Designing a nanobody against a DUF655 domain-containing protein

Target, a DUF655 domain-containing protein: MSDTESGDDGEPAVVLDFLPHGKSEDDRPQYQKQPLAYAMGTEDFRLYEIVVGEETDVTFGDRIDVHSTDFDRVSVVEYDDLPSGAQSELDYAVEDLVEAEAGRFVDFYNEAQPITLRLHQLNLLPGIGKKLRNSILDERKRKPFESFEELEERVSGLHNPKEVLVERILEELSEDDLKYSRFVRREDQS

Starting nanobody, numbered sequentially along the chain: QVQLVETGGGLVQPGGSLRLSCTASGFKFKHRTMNWVRQAPGKGLEWLSGITGIGGSTYYADSVKGRFTISRDNAKNTLYLQMNSLQPDDTAVYFCARERRQEDDEIEFYWGQGTQVTVSS

Modelled complex:
Amino acid sequence: MSDTESGDDGEPAVVLDFLPHGKSEDDRPQYQKQPLAYAMGTEDFRLYEIVVGEETDVTFGDRIDVHSTDFDRVSVVEYDDLPSGAQSELDYAVEDLVEAEAGRFVDFYNEAQPITLRLHQLNLLPGIGKKLRNSILDERKRKPFESFEELEERVSGLHNPKEVLVERILEELSEDDLKYSRFVRREDQS
Amino acid sequence: QVQLVETGGGLVQPGGSLRLSCTASGFKFKHRTMNWVRQAPGKGLEWLSGITGIGGSTYYADSVKGRFTISRDNAKNTLYLQMNSLQPDDTAVYFCARERRQEDDEIEFYWGQGTQVTVSS
């Protein structure tokens, strides 16, 4: 009986690339090719290929709702399915998102949990081994971190914690053999 | 398979300069932090420098700060180390290194075969 509707809770994404004439390797006549957009979900980093309606105006960098009725088809895709332009823009899109939503990503450091007896979510980040992980855990116990700058100041040996997160997210996006995916939600995760 | 191949070593006089290169394959180079380490005769491994993937932030051990410059060309999958003001105690085998994917809280690396640098008059 719970009737919860979230009218503004679409599936937000940022456009990485727009191909108004479809893919260049598609050898069909131009009138048979539909405009394509490629996007990254801002909540779960899922990658999308979107068949855009002919009258829809979409530009790279746009924030969109993946479920918009203006889109003819939306498919979840993998990193290697992206055109090279979209792959390049993905790097900037991840950096920009982590910067724009810094509080959310600083809170990863505040809230990260153990995975196994010898592995912690913090250890998934490049350059973070046992000693640095323990330093982060000790400092966050004293006071939660409020910014990347504070994190870097308070944790000796942790350099550019924003870039560290960006590197991990990009690894999760581009590598398909990772045992743990903390940030990127893959198609087959239920 | 991850492969790292170092080149550019050689014999150089004290005060001289040398540029090392490391060609990488088997992974998406532009997304990974890369490192230079060295091993002097009879010594253990010494970390020298690191550079992040997309952001390009650089880090240096105190022993080489100001003399060595790490850089990368992501289009060529190549890591560089520019070494200036070389002295005899810089004599070592120099290795290009990338972190292995962690399965516990210990950091492990993939290494190249190394390139010899000898600083001698």

All the structures and binding changes described here are computed predictions, not measurements.

1. What happens when the starting nanobody takes K30R in CDR1 together with I54L and G55R in CDR2? Result: predicted affinity rises, and this design becomes the running best. R30 keeps the salt bridge to target D91 and adds a hydrogen bond to target Y79. L54 still rests against target D91 and E95 but exchanges L170 for Y92. R55 gives up glycine's backbone hydrogen bond to target E163, lies against that residue instead, and pairs with target E95. A positive charge plausibly suits this acidic patch, though the three substitutions share the credit.

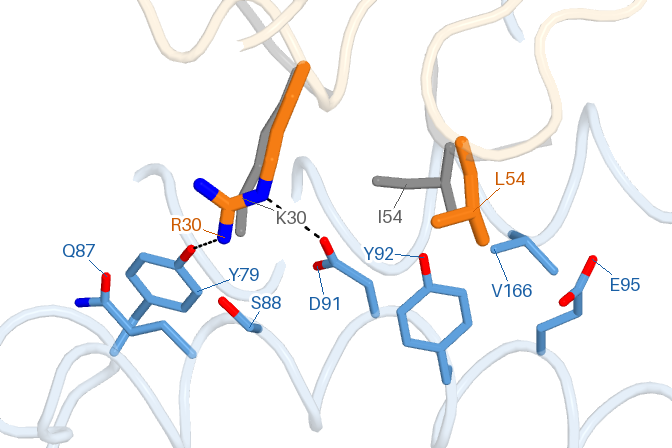
I54L and K30R near target Y79, D91, Y92 and E95, with old side chains gray, new ones orange and target residues blue. Dashes in these pictures mark polar contacts in a single prediction; the discussion ignores those that don't recur across predictions.

2. How does CDR3 fare with glutamates from Q102E and D105E? Result: the calculation favors the pair, and both are carried forward. Q102 only grazed the target, whereas E102 forms a salt bridge with target R168, hydrogen bonds to the backbone of target K179 and Y180, and settles against L124, L178 and Y180. E105 preserves aspartate's backbone hydrogen bonds and its salt bridge to target R133, and also pairs with target K130. Acidic side chains seem well matched to these basic residues, but neither substitution is tested alone.

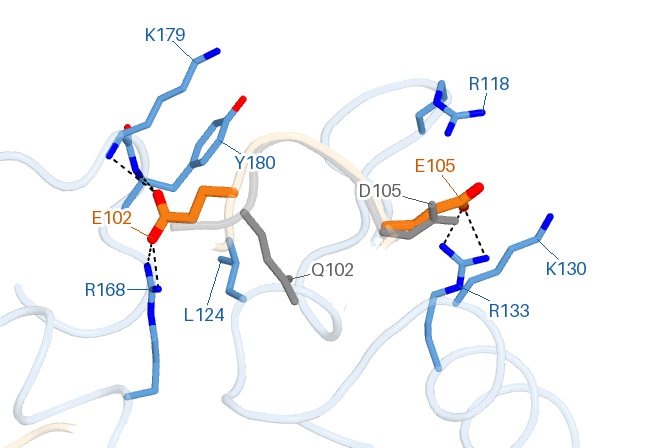
D105E and Q102E with target R118, K130, R133, R168, K179 and Y180.

3. What if two binder threonines are replaced, through T33N in CDR1 and T52I in CDR2? Result: the design ranks far worse than the running best. T33 hydrogen bonded to target E167 through both backbone and side chain, while N33 hardly reaches it. I52 stays against target E163 but has no hydroxyl to continue the hydrogen bond. Losing small donors beside these carboxylates is a likely cost, although its division between the positions is unknown.

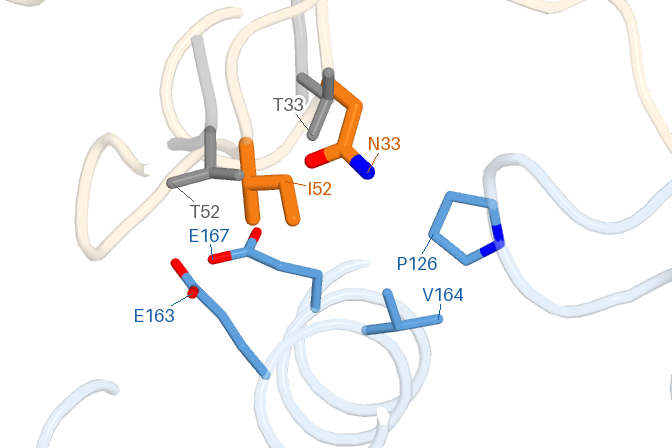
T52I and T33N beside target P126, E163, V164 and E167.

4. How do aromatic rings in CDR1, from R30F and T33Y, affect the ranking? Result: the calculation disfavors them. F30 leans on target Y79 but cannot reproduce arginine's hydrogen bonds or its salt bridge to target D91. Y33 meets target P126 and abandons threonine's bonds to target E167. The backbone of binder G53 and L54 now bonds to E167, apparently without making up for the losses.

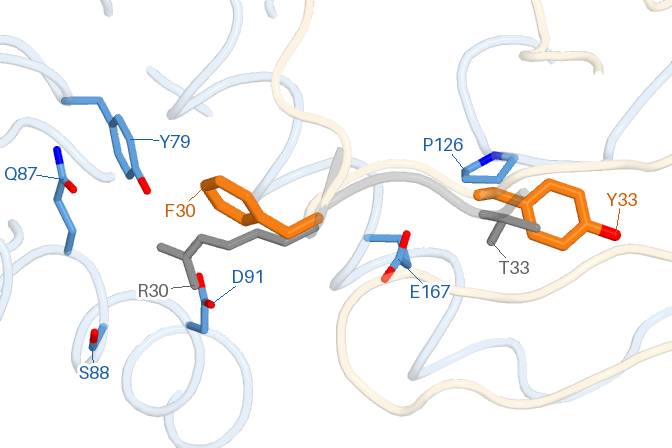
R30F and T33Y among target Y79, Q87, D91, P126 and E167.

5. What does T52R do on its own in CDR2? Result: predicted affinity is about the same, and the running best keeps T52. Arginine replaces the hydrogen bond to target E163 with salt bridges to target E163 and E167, while binder Y59 loses its hydrogen bond to target N160. The gains and losses may cancel. Salt bridges also carry a price, since charged groups must shed water and a long side chain must hold still.

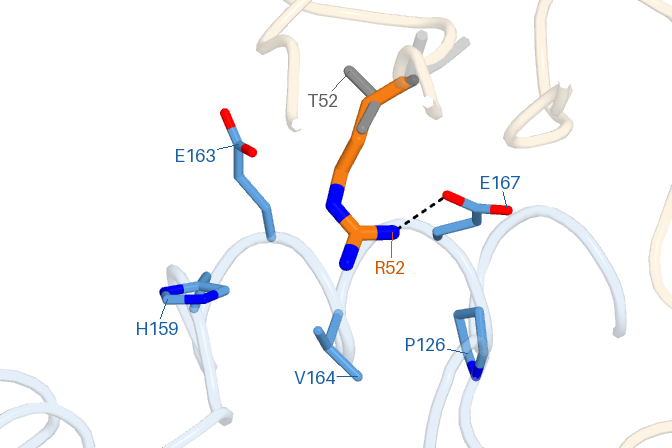
T52R with target H159, E163, V164 and E167.

6. What follows from reversing a CDR3 charge with E102K? Result: the ranking is essentially unchanged, so E102 stays. Lysine gives up the salt bridge to target R168 and the bonds to target K179 and Y180, but finds the target backbone at N123, L125 and I128. Meanwhile binder R32 gains a salt bridge to target E167, and binder R101 pairs with target E175 and D177. The loop seems able to accommodate either charge by changing partners.

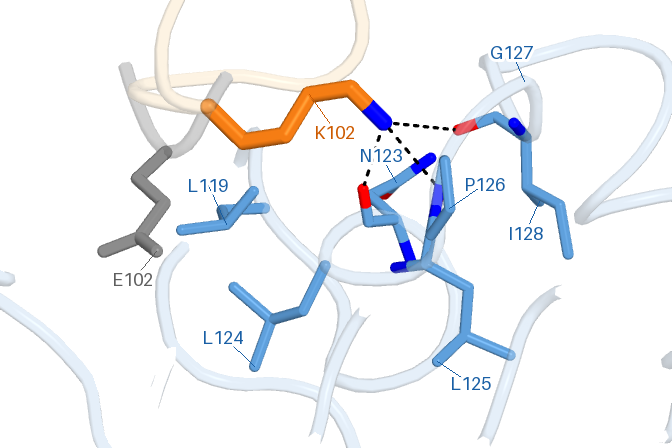
E102K near target N123, L124, L125 and I128.

7. Where does a design with H31Y and R32Y in CDR1 and R101K in CDR3 land? Result: it ranks far below the running best. Y31 moves against target S174 and E175, leaving histidine's contacts with target Y79, D91 and L170. Y32 has no lasting contact where arginine paired with target E171. K101 retains its own salt bridge to E171 but loses arginine's hold on target L124 through P126. The whole nanobody also shifts on the target, so no single substitution can take the blame.

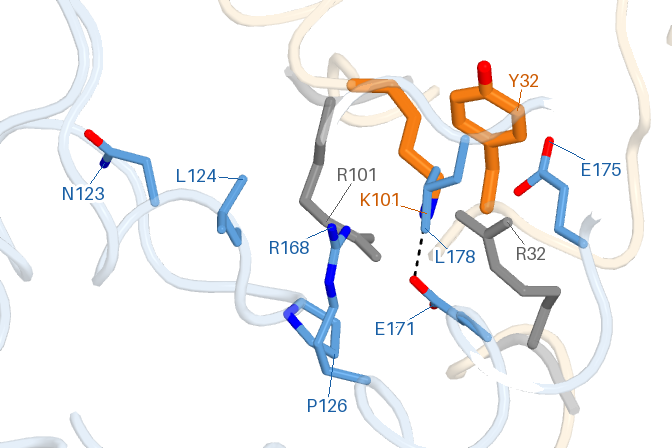
R101K and R32Y with target L124, P126, R168, E171 and L178.

8. What is the effect of trimming a CDR1 side chain with R30A? Result: predicted affinity falls, and arginine is retained. R30 made a salt bridge with target D91 and hydrogen bonds to target Y79 and the backbone of Q87, whereas alanine holds no stable contact. Because this substitution comes alone, it supports the inference that a long, positive hydrogen bond donor is useful here, which also fits the design containing R30F.

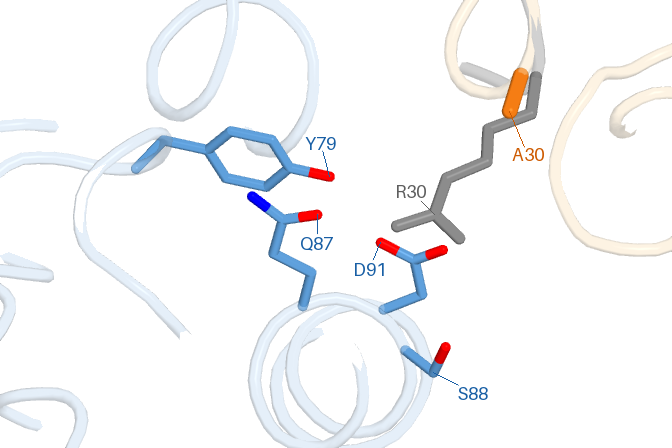
R30A beside target Y79, Q87, S88 and D91.

9. How does a shorter side chain at another CDR1 position, K28T, compare? Result: it ranks better and joins the running best. Threonine keeps the contact with target S174 and the backbone hydrogen bond to target E175. It loses lysine's salt bridge to target D80 and its packing against target Y79 and E175. No new contact appears, so the contacts do not explain the gain. An exposed salt bridge from a flexible lysine may simply be worth little.

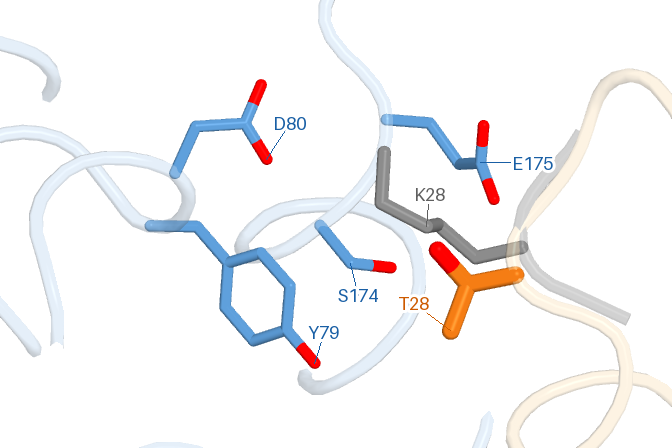
K28T with target Y79, D80, S174 and E175.

10. What if three charged residues become hydrophobic, with R55I in CDR2 and E99W and E102F in CDR3? Result: the calculation strongly disfavors the design. I55 touches target E95 and E163 but forfeits the salt bridge to E95. W99 lies against target P126 and G127 without glutamate's hydrogen bond to the G127 backbone. F102 finds no steady partner, leaving the network around target R168, K179 and Y180 unmade. Taken together, hydrophobic bulk looks like a poor replacement for these polar contacts.

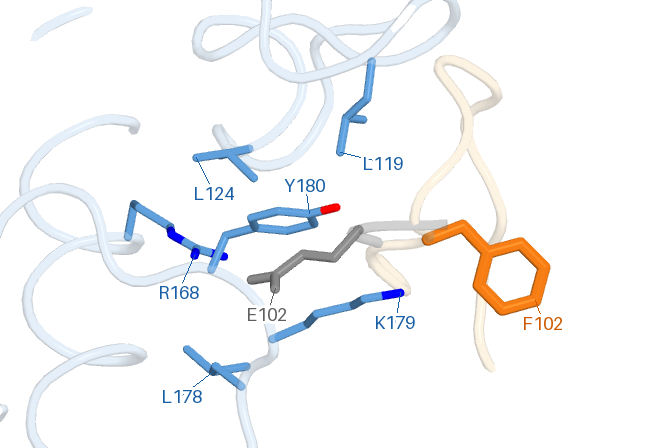
E102F near target L124, R168, L178, K179 and Y180.

11. What comes of combining G53D in CDR2 with E99S in CDR3? Result: the design ranks far worse. Its placement on the target is too uncertain for new contacts to be read. In the running best, G53 sits at the edge of target E167, and E99 contacts target P126 and the backbone of G127. Aspartate might be crowded or repelled by E167, and serine might be too short to reach G127, but both ideas are conjecture.

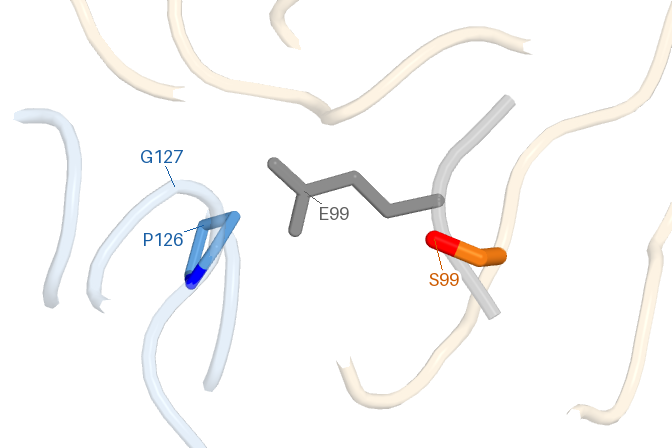
E99S with target P126 and G127.

12. How does the single CDR2 substitution R55M fare? Result: predicted affinity drops, so R55 remains. Methionine lies against target E163 and makes a backbone hydrogen bond to it, but the salt bridge to target E95 disappears. Farther away, binder E105 loses its salt bridge to target R118. Since methionine is also long and flexible, the comparison suggests that arginine's charge matters more than its bulk.

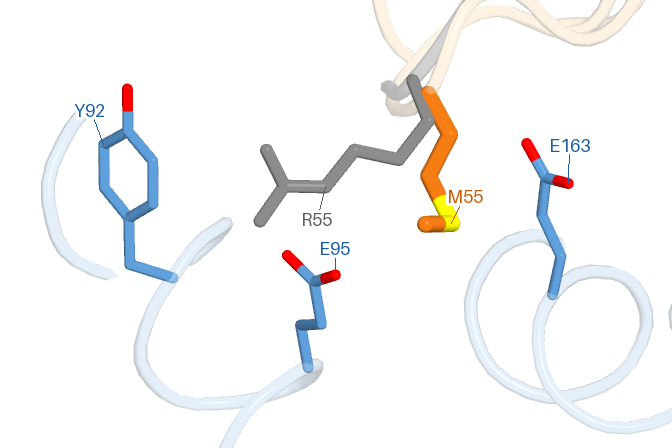
R55M beside target Y92, E95 and E163.

13. What changes with S57N in CDR2 plus E103V and D104S in CDR3? Result: the design ranks about level with the running best and is not adopted. N57 hydrogen bonds to target E163 as serine did, and position 103 has no persistent contact as either glutamate or valine. S104 loses aspartate's salt bridge to target R118, and binder E105 loses its own as well. These positions appear fairly tolerant, and charge pairing with R118 seems dispensable in this design.

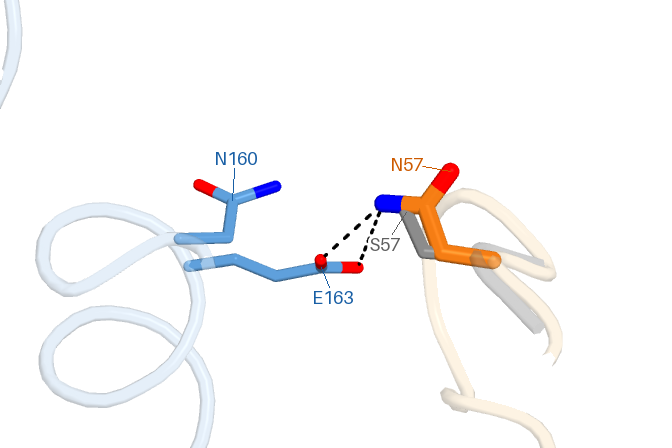
S57N with target N160 and E163.

14. What happens when CDR1 takes another arginine, through H31R? Result: predicted affinity falls sharply. H31 fitted against target Y79 and L170 while hydrogen bonding to target D91 and S174. R31 gains a salt bridge to D91 and a hydrogen bond to Y79, yet loses L170. Nearby, binder T28 loses its bond to target E175, binder R30 its bond to Y79, and binder L54 its contact with target E95. The compact ring probably fits a space where arginine disturbs its neighbors.

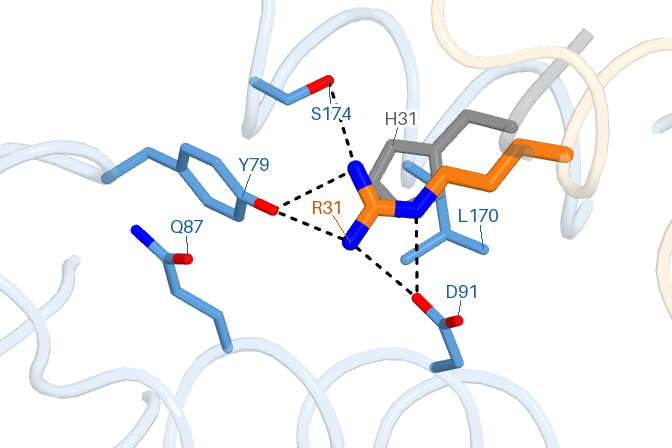
H31R among target Y79, Q87, D91, L170 and S174.

15. How does the calculation treat R55L in CDR2 with E105D in CDR3? Result: the pair is disfavored. L55 rests on target E163 and cannot form arginine's salt bridge with target E95. D105 keeps the backbone hydrogen bonds and the pairing with target R133, but the shorter acid no longer forms salt bridges with target R118 or K130. R55M already lowered the ranking alone, so the cost of E105D itself remains uncertain.

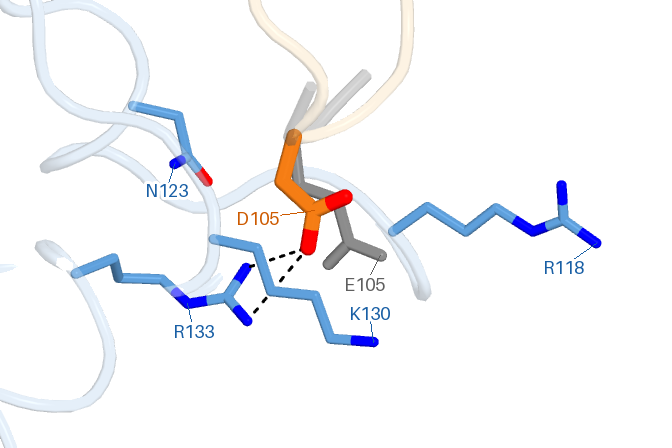
E105D with target R118, N123, K130 and R133.

16. What is the outcome of T28A and T33L in CDR1 together with E105Q in CDR3? Result: the design ranks worse. A28 preserves the backbone hydrogen bond to target E175 but leaves target S174. L33 touches target P126 and loses threonine's bonds to target E167, as the other replacements at this position do. Q105 keeps its backbone pairing and hydrogen bonds to target R133, but a neutral amide makes no salt bridges. Any of these losses could contribute.

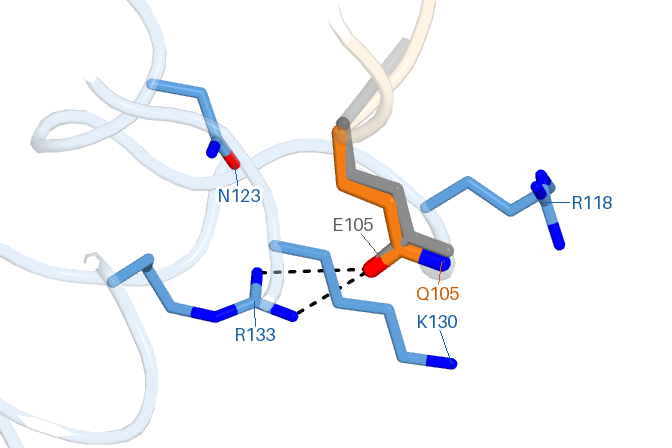
E105Q near target R118, N123, K130 and R133.

17. Where do Y59T in CDR2 and E99T and R101M in CDR3 leave the design? Result: predicted affinity is much lower. T59 stays against target H159 but loses the hydrogen bond to target N160. T99 only brushes target P126 and G127. M101 makes little contact, whereas arginine paired with target E171, bonded to the backbone of target L124 and lay along L125 and P126. Removing a positive charge near target R168 apparently does not offset the combined losses.

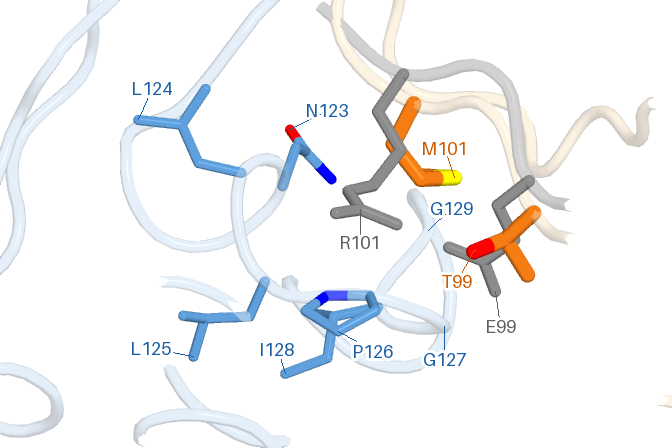
R101M and E99T along target N123 through G129.

18. What does adding a side chain in CDR2 with G56L do? Result: the ranking stays about the same, and glycine is kept. Leucine, like glycine, scarcely meets target E163. Elsewhere, binder H31 gains a hydrogen bond to the backbone of target L170, and binder E105 loses its salt bridge to target R118. Position 56 probably lies at the rim, where extra bulk has little to engage.

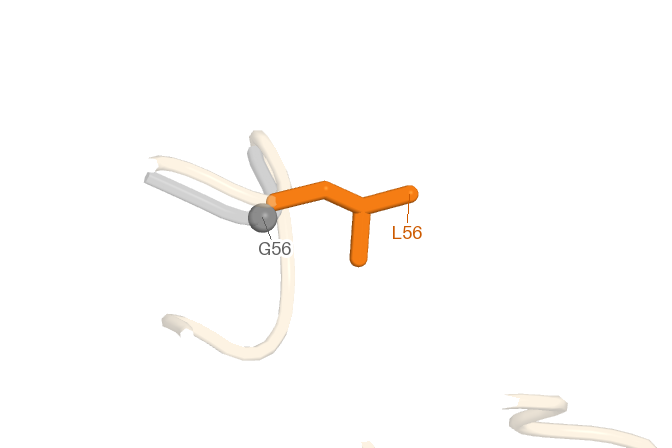
G56L, with no target residue near enough to be drawn.

The best design overall carries K28T, K30R, I54L, G55R, Q102E and D105E. It ranks far better than the starting nanobody, and its interface is predicted with confidence.

Final nanobody: QVQLVETGGGLVQPGGSLRLSCTASGFTFRHRTMNWVRQAPGKGLEWLSGITGLRGSTYYADSVKGRFTISRDNAKNTLYLQMNSLQPDDTAVYFCARERREEDEEIEFYWGQGTQVTVSS

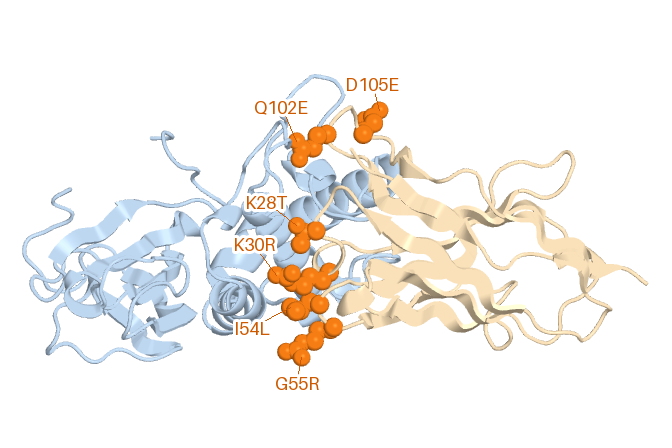
The final complex, with the target pale blue, the binder pale orange and the side chains that differ from the start as orange spheres.

What, then, does this target want from a binder? Along its acidic helices, the predictions favor well-placed positive charges and hydrogen bond donors. Single substitutions give the clearest support to binder R30 facing target D91, binder R55 facing target E95, and the compact binder H31 between target Y79 and L170. Combined substitutions suggest keeping a small hydroxyl at binder 33 for target E167, and arginines at binder 32 and 101 for target E171. At binder 28, threonine is favored over lysine.

In CDR3, the favored design uses glutamates: binder E99 for the backbone of target G127, binder E105 for target K130 and R133, and binder E102 for target R168 and the nearby backbone, although lysine at 102 ranks similarly. Binder positions 56, 57, 103 and 104 tolerate the substitutions tried, and 52 accepts arginine.

The predictions disfavor designs that trade the main polar contacts for hydrophobic or aromatic bulk. Nor do they reward salt bridges automatically: a new charge pair seems useful only when the side chain fits and the contacts around it survive.